The target is a bacterial DUF1844 domain-containing protein.

Target sequence: MADQDSNLPQKAPSVYDHIAMMIQQMAHVCWAKLGLQPDTITGKLEQNLEEAKVAIDVVASLVRVLEPQLDEEDRRQLQGMLRDLRLNFVQKSTEASS

Starting minibinder sequence: EERRVRRFFRRRYARFFLRLYRRLARLYAENGGDPGLTEFFYSLLDSFESALKEAEENGLDEEEVAEIFFFLNRVFFKFYYRFFINPP

A model of the two together, with the target as the first chain:
């Protein structure tokens, strides 16, 4: 392969690399929907707990698929992130009900 | 409080995503990626790892670490999409 088109990858990310990126992207959305991080487009702190819950459920599903591929440390880190998202969701939900 | 909670949570799992981003940068380089952009990615990742280590060792400014991590995420969201999902 002496003269390969540089725009055609010879090695691709694994499906698990893709899943990990989906986790990060959806977690980012979740922090914004919890009102804990400014929305990237508007720059405002805005809360949407219905959408935050959807994002959390998607992250949980993706983490479950990825976990068998992870060593113990990586699994603890992702489970810790998911737990943190859930705890903040409960906190924000309690504040809204008050 | 709220700002500390967000930055702490991101720092808590940042090493997993640091390793992911290093693997993506390496895949880019191995597929004939631009050497200048590759060097930029490695430099940015090295800077973040250094900041993370300093914060872990010294209990230092977590806001700085969180800001670098946030910037890194934005760079890698765009890079990942551009080169692994919807290449030109």
């Amino acid at each position: 392969m002496a003269d390969q088109d540089s725009n055609l990858p010879q090695k691709a990310p694994s499906v698990y690399d893709h899943i990990a990126m989906m986790i990060q992207q959806m977690a980012h959305v979740c922090w914004a929907k919890l009102g804990l991080q400014p929305d990237t487009i508007t720059g405002k702190l805005e809360q949407n707990l219905e959408e935050a819950k959807v994002a959390i459920d998607v992250v949980a599903s993706l983490v479950r698929v990825l976990e068998p591929q992870l060593d113990e440390e990586d699994r603890r880190q992702l489970q810790g992130m998911l737990r943190d998202l859930r705890l903040n969701f409960v906190q924000k939900s309690t504040e809204a009900s008050s | 409080e709220e700002r500390r909670v967000r930055r702490f949570f991101r720092r808590r799992y940042a090493r997993f995503f640091l390793r992911l981003y290093r693997r993506l940068a390496r895949l880019y380089a191995e597929n004939g990626g631009d050497p200048g952009l590759t060097e930029f990615f490695y430099s940015l990742l090295d800077s973040f790892e250094s900041a993370l280590k300093e914060a872990e060792e010294n209990g230092l400014d977590e806001e700085e670490v969180a800001e670098i991590f946030f910037f890194l995420n934005r760079v890698f969201f765009k890079f990942y999409y551009r080169f692994f999902i919807n290449p030109p």

All structures and effects described here are computed predictions of the binding interface, not measurements.

## Variant 1

R6->V and F84->V replace binder residues that rest against target L36 and P13, respectively. The pair is predicted to diminish binding sharply, and the starting sequence remains the working design. No reliable complex emerges. Shortening both side chains may remove support at two separate sites, but their effects cannot be separated.

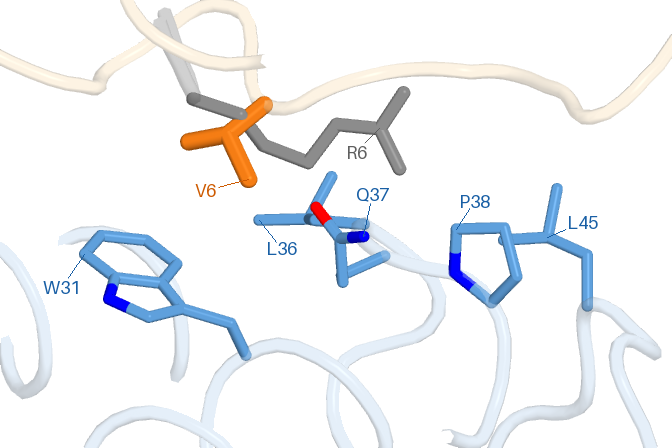
R6->V near target W31, L36 and Q37, with the old side chain gray, the new one orange and target residues blue. Dashes in these pictures mark polar contacts in a single prediction; the description keeps to bonds found in a majority of the models.

## Variant 2

F17->D and L24->T alter the binder's first helix, where F17 contacts target Q24, L78 and M81, and L24 meets target P13 and M21. This variant is expected to be a much weaker binder. Its placement is uncertain, plausibly because a charge and a small polar group suit these largely nonpolar patches poorly.

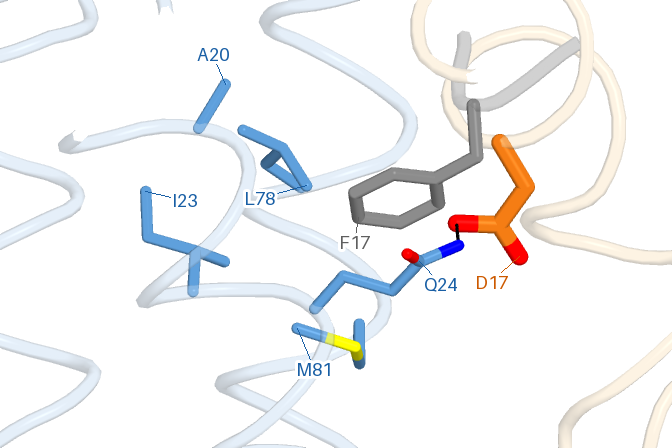
F17->D beside target Q24, L78 and M81.

## Variant 3

A14->G changes a binder residue with no stable target contact. N31->A removes an amide that lies against target P9 and hydrogen-bonds to the backbone of Q10 and K11. The variant comes out behind in the prediction. Neither new residue holds the target. The lost hydrogen bonds are a likely cost, and glycine may also loosen the helix.

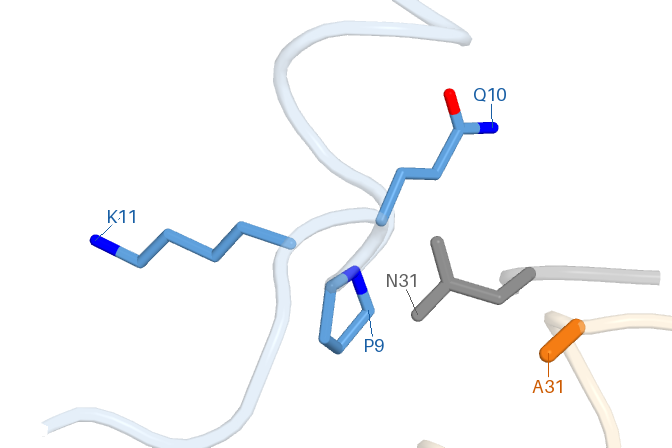
N31->A alongside target P9, Q10 and K11.

## Variant 4

E30->A replaces a first-helix residue that grazes target K11, while P88->Q changes the binder's last residue, which has no lasting contact. Together they are predicted to boost binding, and both enter the working design. Neither new side chain engages the target. Binder R19 gains a hydrogen bond to target Q77 and binder N31 loses its packing on P9, but these shifts do not clearly explain the gain.

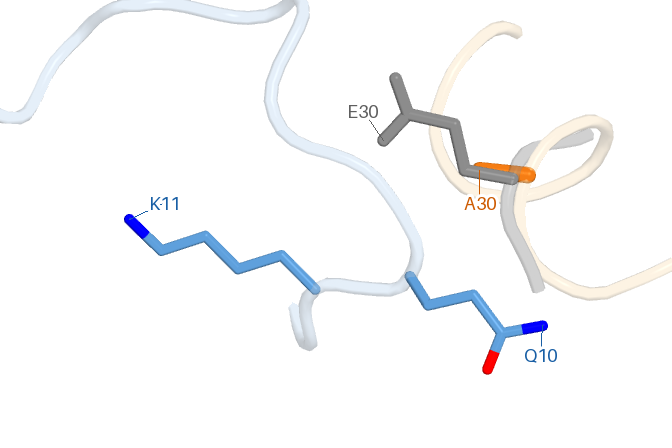
E30->A near target Q10 and K11.

## Variant 5

R3->N removes the binder's salt bridge to target E95, and L20->Q replaces a leucine seated on target D17, A20 and M21. The prediction puts this variant far behind, with no dependable binding mode. A polar amide probably fits poorly against alanine and methionine, although the missing salt bridge may also matter.

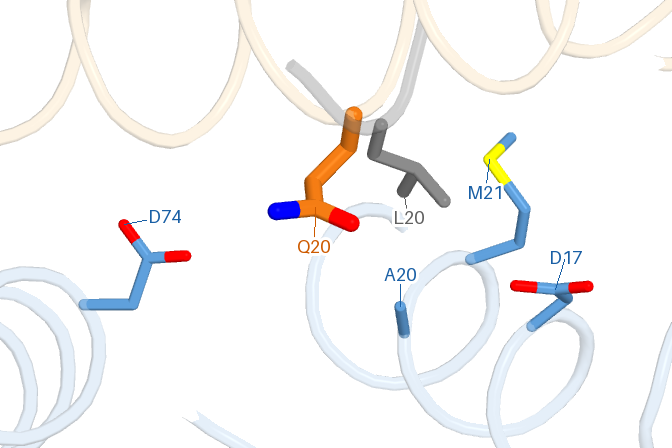
L20->Q next to target D17, A20 and M21.

## Variant 6

F9->A and R10->M change adjacent binder residues that only brush target W31 and D84, respectively. The result is expected to be a stronger binder and becomes the working design. Binder A9 lightly touches target D84, and M10 makes no steady contact. Trimming a bulky ring or removing a charge may help the helix settle, but the contacts offer no clear explanation.

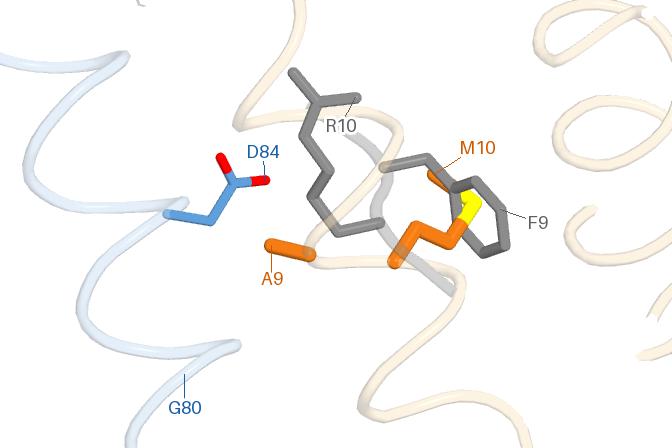
F9->A and R10->M near target G80 and D84, with the old binder overlaid on the new pose.

## Variant 7

R74->Q and F84->V lie in the binder's third helix, where R74 leans on target H28 and F84 on target P13. Predicted binding diminishes greatly. Binder Q74 hydrogen-bonds to H28, but V84 only skims P13 and H18, and binder F77 loses target M21. F84->V also appears in variant 1, suggesting that valine is too short here, though it is never tested alone.

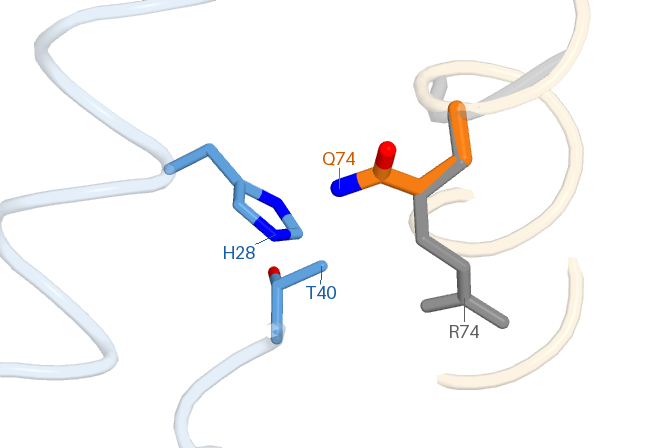
R74->Q beside target H28 and T40.

## Variant 8

R6->V returns, now replacing a binder arginine that only just reaches target N88. It is paired with R19->K, at the binder's salt bridge to target D74. This combination comes out ahead in the prediction, and both replacements join the working design.

Binder V6 nestles against target W31, L36 and Q37, while K19 pairs with both D71 and D74. Binder E2 gains target L36 and a salt bridge to K92, and binder A9 packs against W31. These additions appear to outweigh losses elsewhere, including that between binder F17 and target M81. The setback in variant 1 may therefore reflect F84->V or the earlier sequence context.

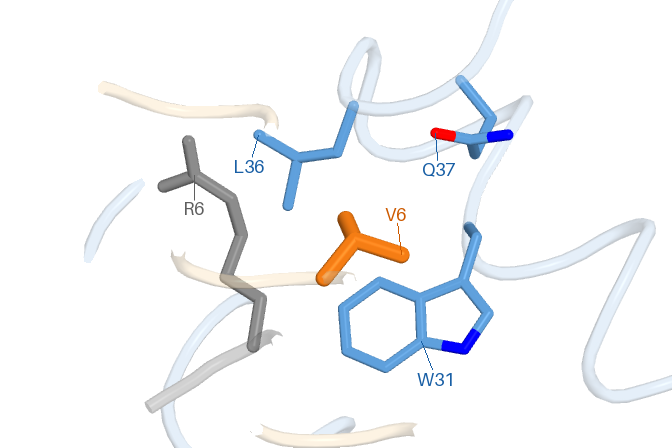
R6->V among target W31, L36 and Q37, with the old binder overlaid on the new pose.

## Variant 9

R12->S removes the binder's salt bridge to target D84. Y13->N replaces a tyrosine that hydrogen-bonds to target W31 and lies across Q77 and M81. The variant is expected to be a weaker binder than the working design. Binder N13 keeps Q77 and M81, while S12 has only glancing contacts. Both shorter side chains lose a polar interaction, which probably accounts for the decline.

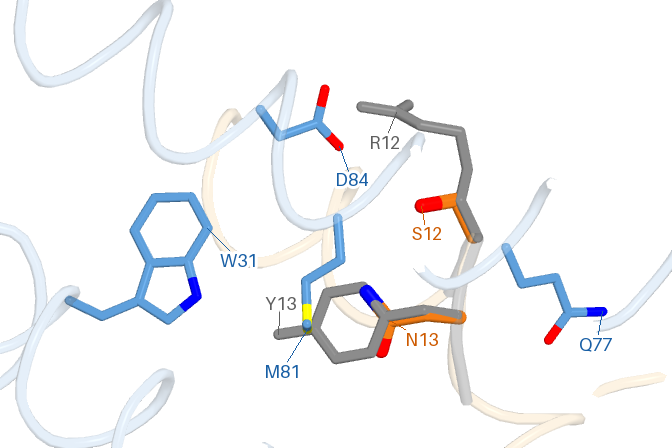
Y13->N and R12->S facing target W31, Q77, M81 and D84.

## Variant 10

E1->S changes the binder's first residue, which has no consistent contact, and F17->M replaces a ring now resting on target Q24. A large drop in binding is predicted. Binder M17 still meets Q24, but binder Y13 loses its hydrogen bond to target W31, and binder F77 loses target M21. The rigid ring may organize neighboring contacts in a way that flexible methionine cannot.

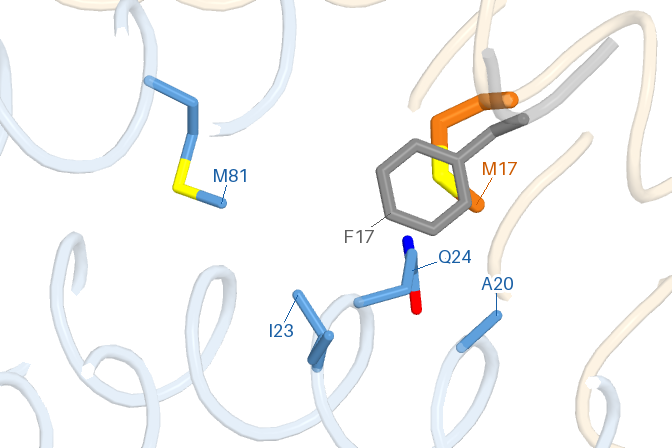
F17->M near target I23, Q24 and M81.

## Variant 11

K19->R restores arginine where the binder's lysine bridges target D71 and D74, and N73->G removes a third-helix side chain touching target Q24. In the prediction, the variant falls behind. Binder R19 pairs only with D74, while G73 makes a backbone hydrogen bond to Q24. Some packing is gained elsewhere, but binder E2 releases target L36 and K92. Lost salt bridges and glycine's flexibility are both plausible causes.

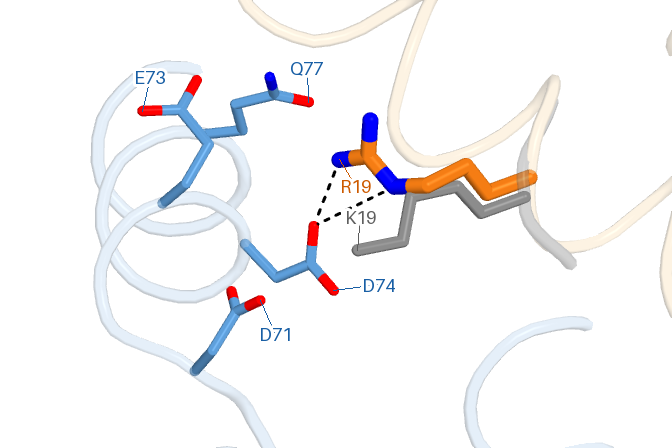
K19->R beside target D71 and D74.

## Variant 12

L20->Y replaces the binder leucine on target D17, A20 and M21, and F76->R changes a binder residue at the fringe of M21. The pair is predicted to diminish binding severely, and the complex cannot be placed reliably. Tyrosine may crowd a site suited to leucine, and arginine may disturb nearby packing. With variant 5, this suggests that position 20 is sensitive to both size and polarity.

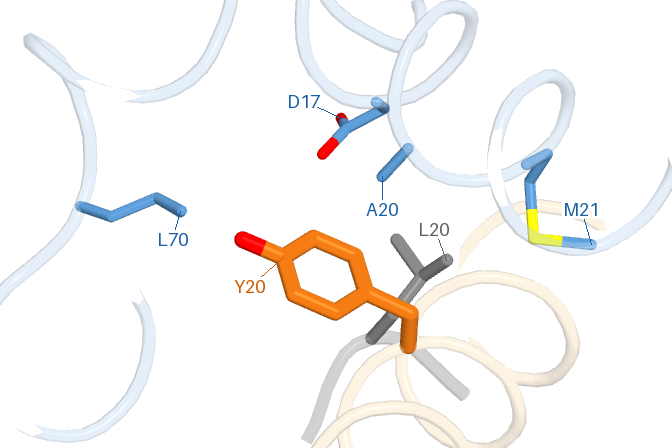
L20->Y among target D17, A20, M21 and L70.

## Variant 13

E2->Y replaces a binder glutamate that touches target L36 and pairs with K92. F84->I replaces the binder's ring on target P13. A weaker binder is expected. Binder Y2 covers target L36 and L45 but cannot form the salt bridge. I84 keeps P13, while binder V6 and N73 lose target Q37 and Q24, respectively. The added nonpolar contact apparently does not compensate.

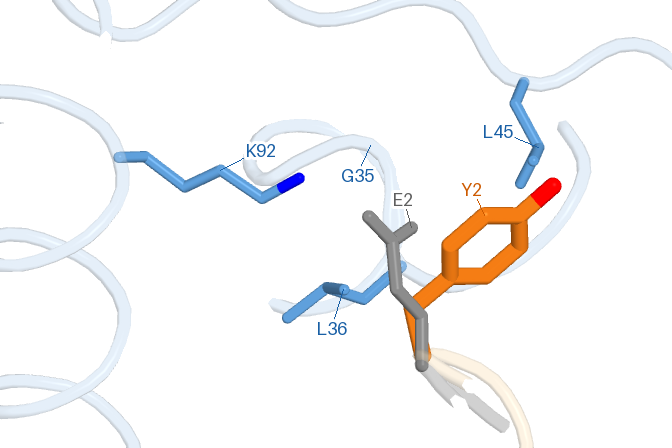
E2->Y near target L36, L45 and K92.

## Variant 14

V6->I enlarges the binder residue against target W31, L36 and Q37. Y13->K replaces the binder tyrosine spanning target W31, Q77 and M81. This variant comes out far behind in the prediction. Binder I6 loses Q37, and K13 retains only M81. As in variant 9, the hydrogen bond to W31 disappears, and here a charge beside methionine may add to the cost.

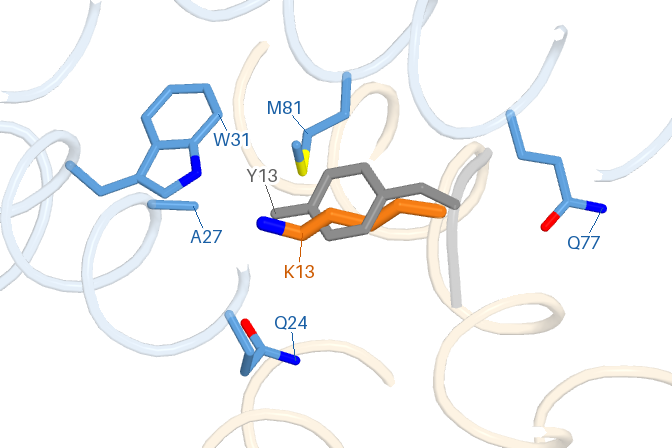
Y13->K near target W31, Q77 and M81.

## Variant 15

F16->E replaces a binder ring lodged among target A20, D74, Q77 and L78, at a position that also makes a backbone hydrogen bond with Q77. K19->H changes the binder's partner for target D71 and D74. Binding is predicted to diminish drastically, and no convincing complex forms. Glutamate probably brings repulsion near these aspartates while giving up nonpolar packing, and mostly neutral histidine is a poor substitute for lysine's charge.

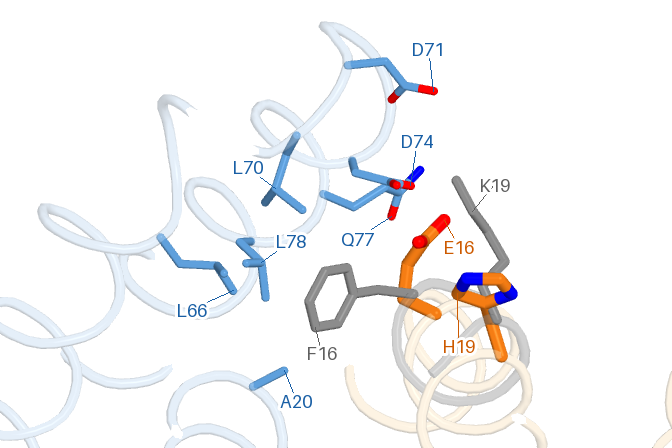
F16->E and K19->H near target A20, D71, D74, Q77 and L78.

## Variant 16

R12->I replaces the binder arginine paired with target D84, and R15->Y changes one in faint contact with target Q77. The prediction places this variant behind the working design. Binder I12 packs against Q77, and Y15 stays marginal. Binder F17 regains target M81, but binder E2 loses L36 and K92, and V6 loses W31. As in variant 9, losing the D84 salt bridge is a likely contributor.

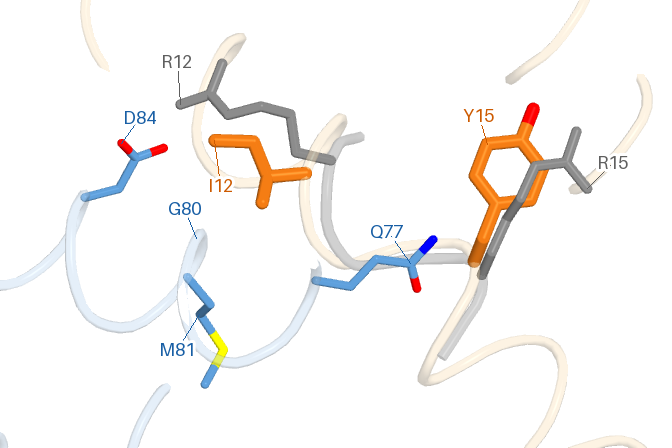
R12->I and R15->Y facing target Q77, M81 and D84.

## Final design and target preferences

The best design overall is variant 8, which carries R6->V, F9->A, R10->M, R19->K, E30->A and P88->Q. It is expected to be a much stronger binder than the starting sequence, and its interface is modelled with confidence.

Final sequence: EERRVVRFAMRRYARFFLKLYRRLARLYAANGGDPGLTEFFYSLLDSFESALKEAEENGLDEEEVAEIFFFLNRVFFKFYYRFFINPQ

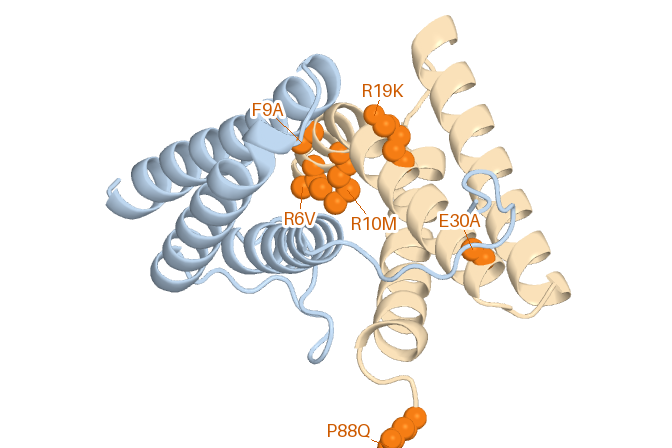
The final complex, with the target pale blue, the binder pale orange and side chains that differ from the start as orange spheres.

The predictions favor a nonpolar core on the binder's first helix: phenylalanines at 16 and 17 against target L78 and Q24, and leucines at 20 and 24 against target M21. Binder Y13 adds packing and a hydrogen bond to target W31, which also accommodates compact V6 and A9. On the third helix, binder F77, Y80 and F84 cover target Q25, M21, H18 and P13, although positions 77 and 80 are never varied.

Around this core, the favored design matches charges: binder E2 with target K92, R12 with D84, K19 with D71 and D74, and R23 with D17. Binder N31 adds a hydrogen bond to the target backbone at K11.

The predictions argue against charged or polar replacements in the core, methionine at 17, tyrosine at 20, valine at 84, glycine within the helices, and trading salt bridges for extra packing. Because every variant contains two replacements, these preferences for individual positions remain inferences.